The target was 5-carboxymethyl-2-hydroxymuconate Delta-isomerase from Pseudomonas aeruginosa. Its site lay across two helical stretches and a nearby loop, where small side chains sat among glutamates. The binder was a 120-residue nanobody, numbered here sequentially rather than by an antibody scheme. All structures were predicted, and every binding outcome was computed from their interfaces, not measured.

Target: MPHLVIEATANLRLETSPGELLEQANAALFASGQFGEADIKSRFVTLEAYRQGTAAVERAYLHACLSILDGRDAATRQALGESLCEVLAGAVAGGGEEGVQVSGGEEGVQV

Starting nanobody: QVQLQESGGGLVQAGGSLRLSCAASGSTRRLLEMGWYRQAPGKEREFVAGIVLSFFPSYADSVKGRFTISRDNDTVYLQMNSLKPEDTAVYYCAADRRITLLDPSDFGYWGQGTQVTVSS

Modelled complex:
């Protein structure tokens, strides 16, 4: 069941390809011990229309949303979210240069 | 350009404890995997413990319950309790900027090793 969506503004510069980022994100989720290898599904979406804040400056951001089945405790969900943020930060050119924001989160889905 | 510096090895009596440290420097990108391998004379290098990101440790069966891996940024630690003579080996720190699921052939950076000797 786990579904991961990584959204990136079109102006974002990545150190690696979107495909490599997805591979690394899936590896992080598998390393967590929470999911079967073949059940992890992820996709990368480039945002052609986007806005961060109200200032007249060029900004970029990267966001991951993980959708998982309910039943995990808060500590596990936090570790999943923080681990995805580590992967995202590692992929951004210049290690998260000024004007680039990296964020991630998870949500539970009951079946 | 990444350099791994190990410390904490030495001579210890069986049943004793040691704490190994490995500090990484020179990386412009975060290290996503760090771990420990060991090699005894006449044997192949074997996995001891590794940690993926800051959260997901793994251990070889031979050390589970006795060894604990932990990490603080780009420094990884190995707490070794209840040491046995068979734990005698050179211990190597390894790290990589990618998640390789702790595959030794995929680690890009290795330390020079630190000797651990456990006497009976």
């Amino acid at each position: 069941m786990p579904h991961l969506v990584i959204e990136a503004t079109a102006n974002l510069r990545l150190e690696t390809s979107p495909g490599e980022l997805l591979e690394q994100a899936n590896a992080a989720l598998f390393a967590s011990g929470q999911f079967g290898e073949a059940d992890i599904k992820s996709r990368f979406v480039t945002l052609e229309a986007y806005r961060q804040g109200t200032a007249a400056v060029e900004r970029a951001y990267l966001h991951a949303c993980l959708s998982i089945l309910d039943g995990r405790d808060a500590a596990t969900r936090q570790a999943l979210g923080e681990s995805l943020c580590e992967v995202l930060a590692g992929a951004v050119a210049g290690g998260g240069e000024e004007g680039v924001q990296v964020s991630g989160g998870e949500e539970g889905v009951q079946v | 350009q990444v350099q791994l510096q190990e410390s904490g090895g030495g001579l210890v009596q069986a049943g004793g404890s040691l704490r190994l440290s490995c500090a990484a420097s020179g990386s412009t990108r975060r290290l996503l995997e760090m771990g420990w391998y060991r090699q005894a004379p006449g044997k192949e290098r074997e996995f001891v413990a590794g940690i993926v990101l800051s959260f997901f440790p793994s251990y070889a069966d031979s050390v589970k319950g006795r060894f604990t891996i932990s990490r603080d940024n780009d420094t990884v630690y190995l707490q070794m309790n209840s040491l046995k003579p068979e734990d005698t080996a050179v211990y190597y720190c390894a790290a990589d900027r990618r998640i390789t699921l702790l595959d030794p052939s995929d680690f890009g950076y290795w330390g020079q090793g630190t000797q651990v000797t456990v006497s009976s």

At the start, the binder's CDR1 reached target Glu15 and Glu86, CDR2 lay over Ala28 to Ser32 and Ala79 to Val87, and CDR3 ran along Glu20 to Ala31. Each variant was made from the best design so far, called the parent. Edited residues are always the binder's.

## Variant 1

With Phe55 to Val and Arg98 to Leu, predicted binding went down. In CDR2, Phe55 had covered target Ala79, Glu82 and Ser83, whereas valine reached only Ser83. In CDR3, Leu98 traded salt bridges with target Glu20 and Glu23 for packing against Gln24. Either loss could have contributed, and the parent stayed.

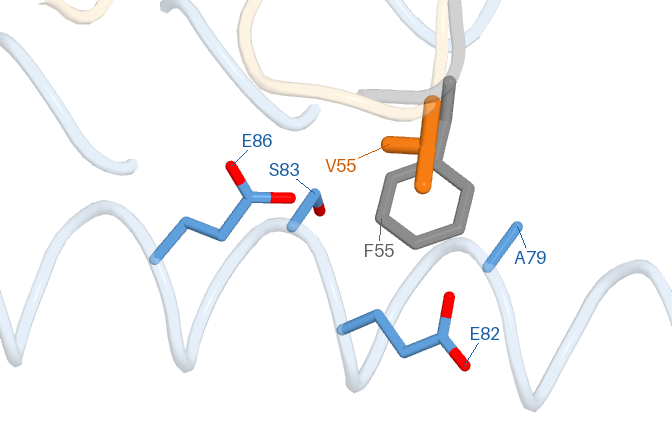
Phe55 to Val by Ala79, Glu82, Ser83 and Glu86, with the old side chain gray, the new one orange and target residues blue. In every panel, a dashed line is a polar contact in that particular model; the discussion ignores those that don't recur across predictions.

## Variant 2

The variant with Leu53 to Val, Arg98 to Leu and Thr100 to Val was predicted to bind more strongly than the parent. Val53 kept target Ser83 and Glu86 but gave up Ala28 and Val87, and binder Leu32 now met Val87. Leu98 lay against target Glu20 and Gln24, while position 100 made no steady contact before or after.

Elsewhere, binder Arg29 gained a hydrogen bond to the target's Gly90 backbone and Phe56 reached Ala79, though Leu101 lost Phe30 and Ala31. The smaller Val53 may have let the loops settle differently, but no edit was isolated. All three were carried forward.

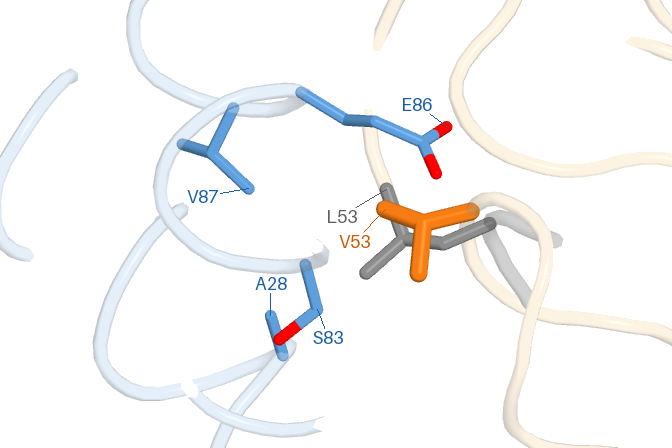
Leu53 to Val by target Ala28, Ser83, Glu86 and Val87.

## Variant 3

Compared with the parent, the binder carrying Arg29 to Asn, Arg30 to Ile and Ser54 to Tyr lost predicted affinity. Asn29 made neither of the arginine's contacts with target Glu15 and Gly90, although Ile30 still touched Glu86. Ser54 had hydrogen-bonded to Glu86 through both backbone and side chain; tyrosine only grazed it. Losing these bonds and two positive charges near an acidic surface probably hurt.

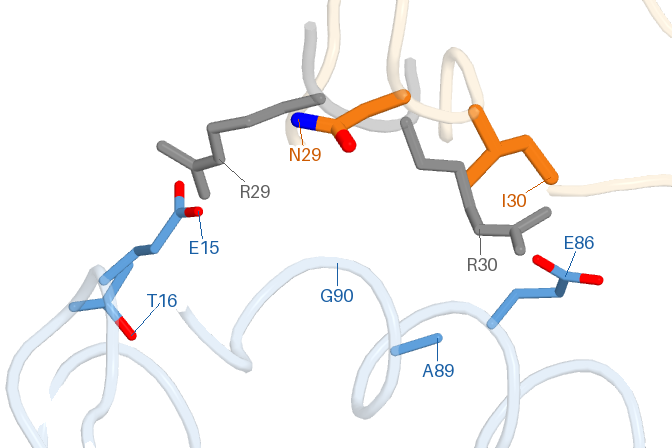
Arg29 to Asn and Arg30 to Ile near target Glu15, Glu86 and Gly90.

## Variant 4

After Arg30 to Tyr and Ser54 to Arg, predicted affinity was about the same. Tyr30 extended a lone contact with target Glu86 into hydrogen bonds with Gln24 and Glu86 and packing on Val87 and Gly90. Arg54 replaced the serine's hydrogen bonds with salt bridges to Glu82 and Glu86. Binder Arg29 and Ile99 each lost a packing contact, perhaps offsetting this, and the parent stayed.

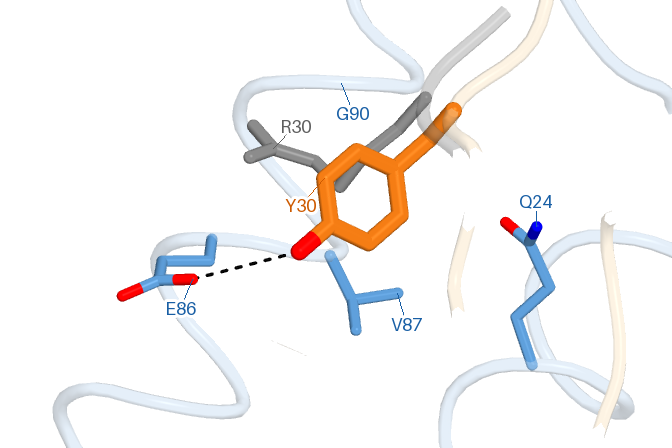
Arg30 to Tyr by target Gln24, Glu86, Val87 and Gly90, with the old binder laid onto the new pose.

## Variant 5

With Val53 to Asn, Phe56 to Val and Ile99 to Thr, predicted binding fell sharply. The complex could not be placed reliably, so the new contacts were unknown. In the parent, Phe56 spanned both target helices and Ile99 covered Gln24, Ala27 and Ala28. Making three hydrophobic residues smaller or more polar probably removed too much packing.

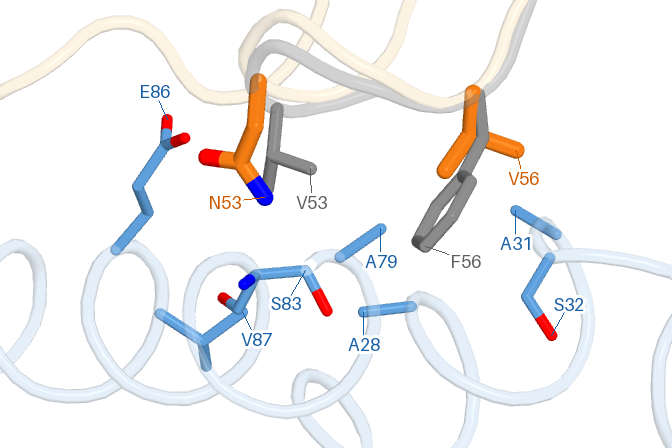
Val53 to Asn and Phe56 to Val near target Ala31, Ser32, Ser83 and Glu86, with the variant laid onto the parent's pose.

## Variant 6

The variant with Ser54 to Asp, Leu98 to Ile and Ile99 to Ala was predicted to bind far more weakly. Asp54 lost the hydrogen bonds to target Glu86 and put a negative charge near Glu82, a likely repulsion. Ile98 lost target Glu20, and Ala99 kept Ala27 and Ala28 but let go of Gln24.

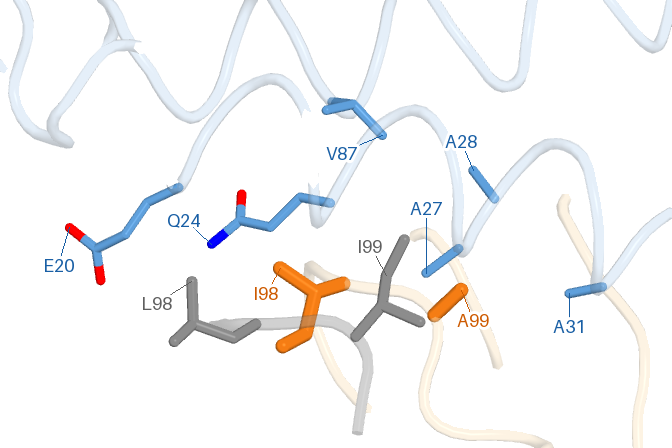
Leu98 to Ile and Ile99 to Ala by target Glu20, Gln24, Ala27 and Ala28.

## Variant 7

Against the parent, Phe56 to Tyr with Ile99 to Leu brought essentially no change in predicted affinity. Tyr56 kept most of the ring's packing and added hydrogen bonds to target Ser83 and the Ala79 backbone. Leu99 retained only Ala27, and the CDR1 contacts rearranged. Gains and losses may have cancelled, and neither edit was kept.

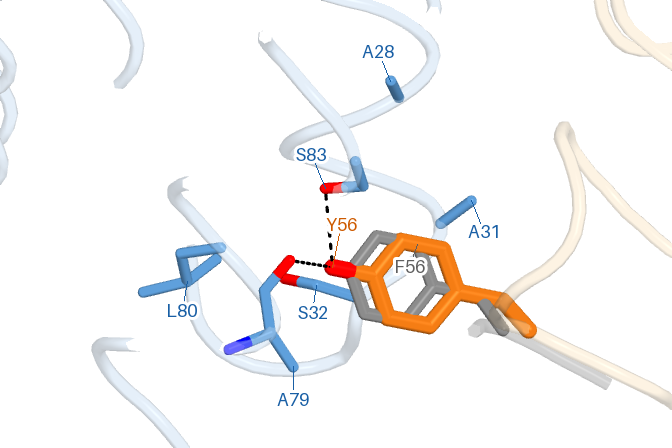
Phe56 to Tyr among target Ala31, Ser32, Ala79 and Ser83.

## Variant 8

After Val53 to Glu, Leu98 to Ile and Ile99 to Ser, predicted affinity was much lower. No trustworthy arrangement emerged. Val53 had rested against target Glu86, so a glutamate there might be repelled, while serine would offer little of Ile99's hydrophobic cover for Ala27 and Ala28.

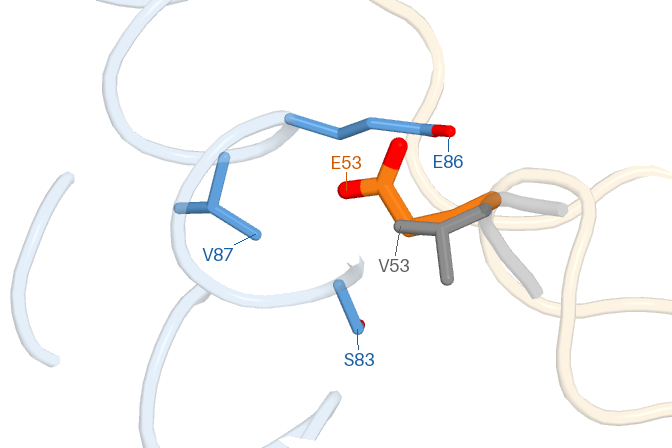
Val53 to Glu near target Ser83, Glu86 and Val87.

## Variant 9

With Pro104 to Glu and Asp106 to Arg, predicted binding went up. Neither CDR3 position touched the target steadily before or after, so contacts did not explain the gain. A change in loop shape or longer-range electrostatics was possible. Both edits entered the new parent.

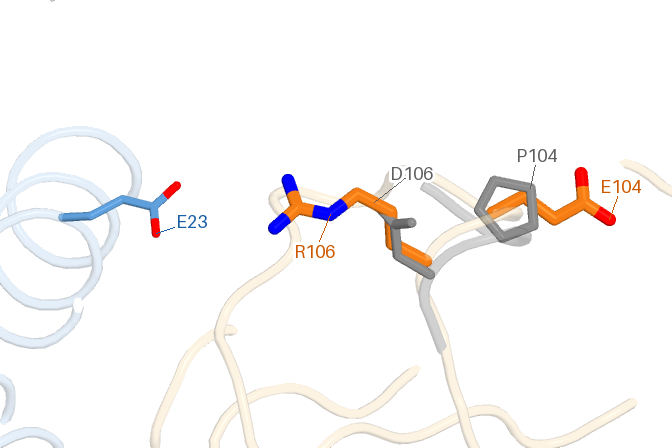
Pro104 to Glu and Asp106 to Arg, with target Glu23.

## Variant 10

The variant with Phe55 to Val, Leu98 to Arg and Gly108 to Asp was on par with the parent in predicted binding. Val55 lost target Glu82, while binder Phe56 picked up Leu80. Arg98 touched only Gln24, without recovering its original salt bridges, and position 108 stayed out of contact. The parent was retained.

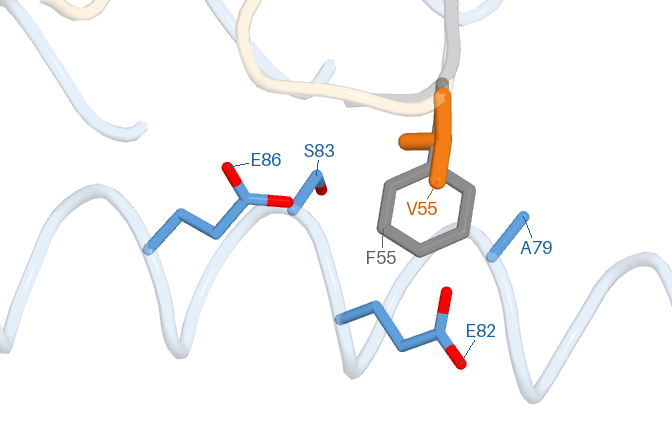
Phe55 to Val by target Ala79, Glu82, Ser83 and Glu86.

## Variant 11

Relative to the parent, the binder carrying Phe55 to Val and Ser105 to Glu showed about the same predicted affinity. Val55 held only target Ser83, but binder Phe56 again gained Leu80, possibly compensating. Position 105 had no steady contact as either residue, and both edits were dropped.

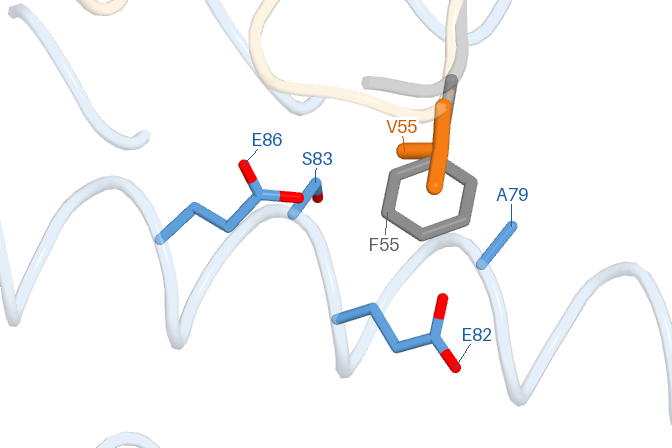
Phe55 to Val beside target Ala79, Glu82, Ser83 and Glu86.

## Variant 12

After Leu32 to Ile, Val53 to Tyr and Leu98 to Val, predicted affinity was far lower. Ile32 lost target Val87, and Val98 lost Glu20. Tyr53 shifted from Ser83 and Glu86 to Glu86 and Val87, and binder Ser54 lost both hydrogen bonds to Glu86. The bulky ring may have pushed its neighbor out of place.

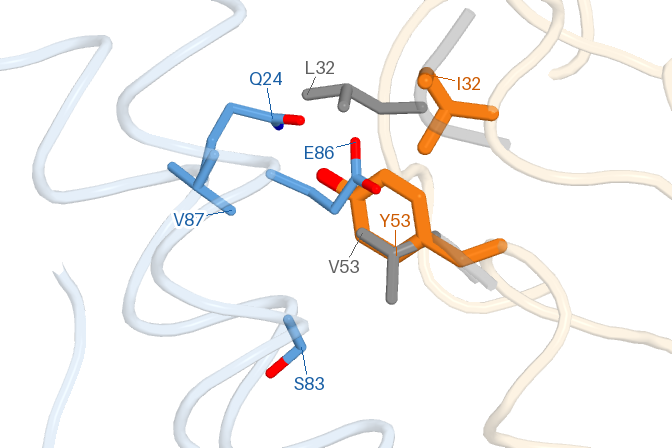
Leu32 to Ile and Val53 to Tyr near target Ser83, Glu86 and Val87.

## Variant 13

With Ser54 to Tyr and Phe56 to Thr, predicted binding went down. Tyr54 spread over target Ala79, Glu82, Ser83 and Glu86, with one hydrogen bond to Glu86, but Thr56 made no steady contact. Binder Phe55 moved onto Ala31 and Ser32, and Val53 lost its contacts. The rearranged CDR2 apparently could not make up for these losses.

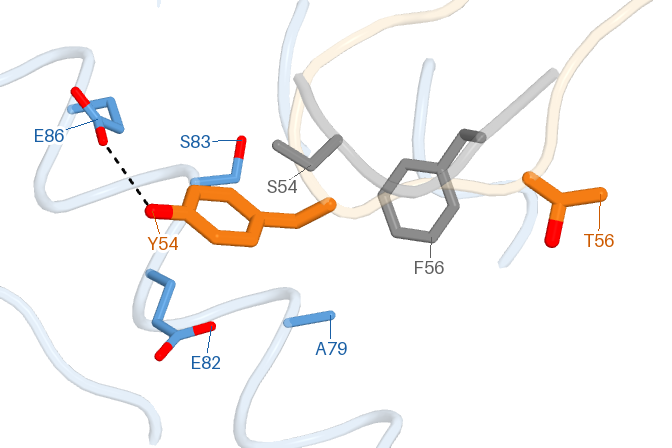
Ser54 to Tyr and Phe56 to Thr near target Ala79, Glu82, Ser83 and Glu86, with the old binder laid onto the new pose.

## Variant 14

The variant with Leu32 to Phe, Phe55 to Val and Phe56 to Leu was predicted to bind more weakly. Phe32 added target Gly90 to Val87, Val55 kept only Ser83, and Leu56 exchanged Ala79 for Ala28. Val55 had been tolerated in variants 10 and 11, which cast suspicion on the other edits or on removing both CDR2 rings together.

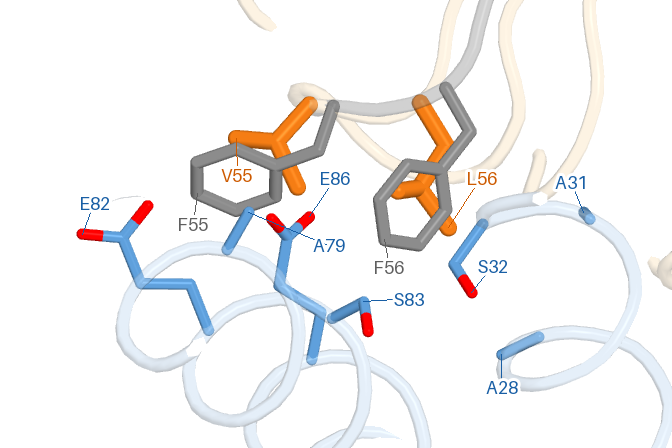
Phe55 to Val and Phe56 to Leu among target Ala28, Ala31, Ala79 and Ser83.

## Variant 15

Compared with the parent, Arg97 to His with Phe107 to Tyr left predicted affinity roughly unchanged. Neither CDR3 position had a steady target contact in either form. Binder Arg30 traded a salt bridge with target Glu86 for packing on Ala89 and Gly90. The parent stayed.

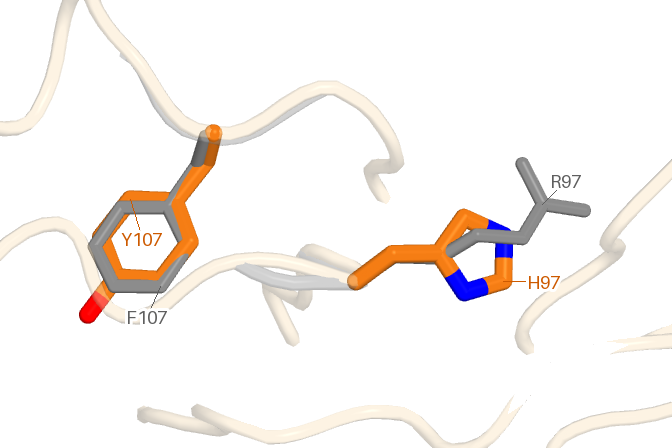
Arg97 to His and Phe107 to Tyr, with no target residue close enough to be drawn.

## Variant 16

After Leu32 to Ile, Ser54 to Asp and Ile99 to Trp, predicted affinity was much lower. The binder's position was too uncertain to read contacts. Aspartate again replaced a hydrogen-bond partner of target Glu86 with a like charge, and tryptophan may have been too large to lie over Ala27 and Ala28.

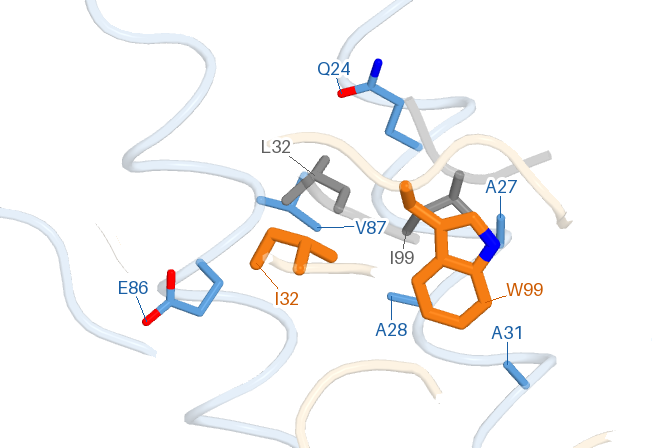
Leu32 to Ile and Ile99 to Trp near target Gln24, Ala27, Ala28 and Val87.

## Variant 17

With Thr28 to Gly and Phe55 to Val, predicted binding held about level. Position 28 in CDR1 had no steady contact either way. Val55 kept target Ala79 and Ser83 but lost Glu82, and binder Phe56 once more reached Leu80. Neither edit was carried forward.

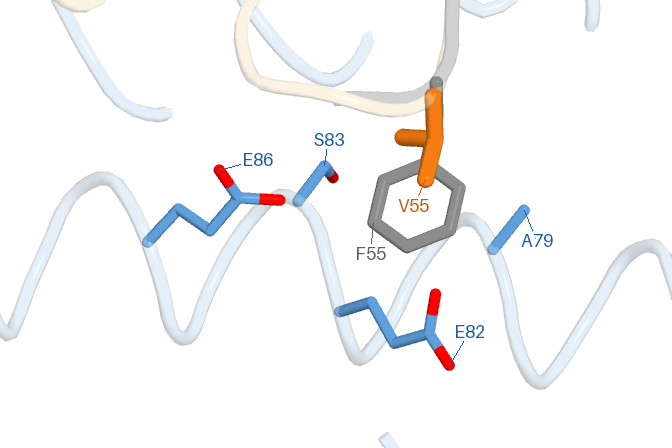
Phe55 to Val near target Ala79, Glu82, Ser83 and Glu86.

## What the target wants

The best design was variant 9, carrying Leu53 to Val, Arg98 to Leu, Thr100 to Val, Pro104 to Glu and Asp106 to Arg. Its interface was modelled confidently, and it was predicted to bind far better than the start.

Final nanobody: QVQLQESGGGLVQAGGSLRLSCAASGSTRRLLEMGWYRQAPGKEREFVAGIVVSFFPSYADSVKGRFTISRDNDTVYLQMNSLKPEDTAVYYCAADRLIVLLDESRFGYWGQGTQVTVSS

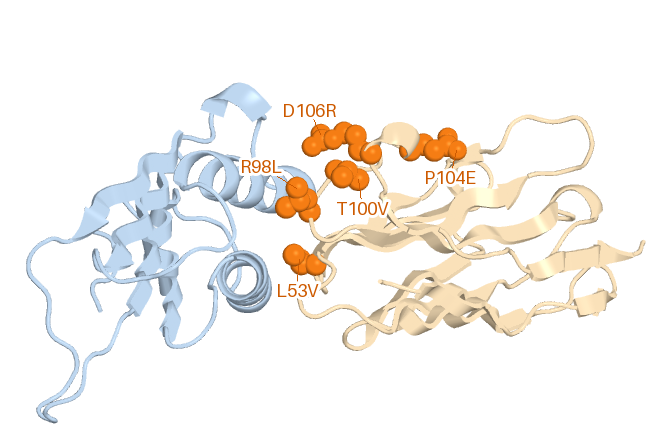
The whole final complex, target pale blue and binder pale orange, with side chains that differ from the start as orange spheres.

The predictions favored hydrophobic cover for the target's small helical residues, with hydrogen-bond donors or positive charges facing its glutamates. In CDR2, that meant a compact valine at 53, serine or possibly arginine at 54 for target Glu86, and an aromatic ring at 56 spanning the helices. Position 55 often tolerated valine.

In CDR3, they favored a mid-sized aliphatic residue at 99 over target Ala27 and Ala28, and leucine at 98 along Glu20 and Gln24, where salt bridges were not required. In CDR1, Arg29, Arg30 and Leu32 met target Glu15, Glu86 and Val87, respectively. Glu104 and Arg106 helped as a pair without steady contact.

The predictions argued against aspartate or tyrosine at 54, polar or bulky residues at 53, nonaromatic residues at 56, and small or very large residues at 99. Because edits always came in groups, each of these preferences remained an inference.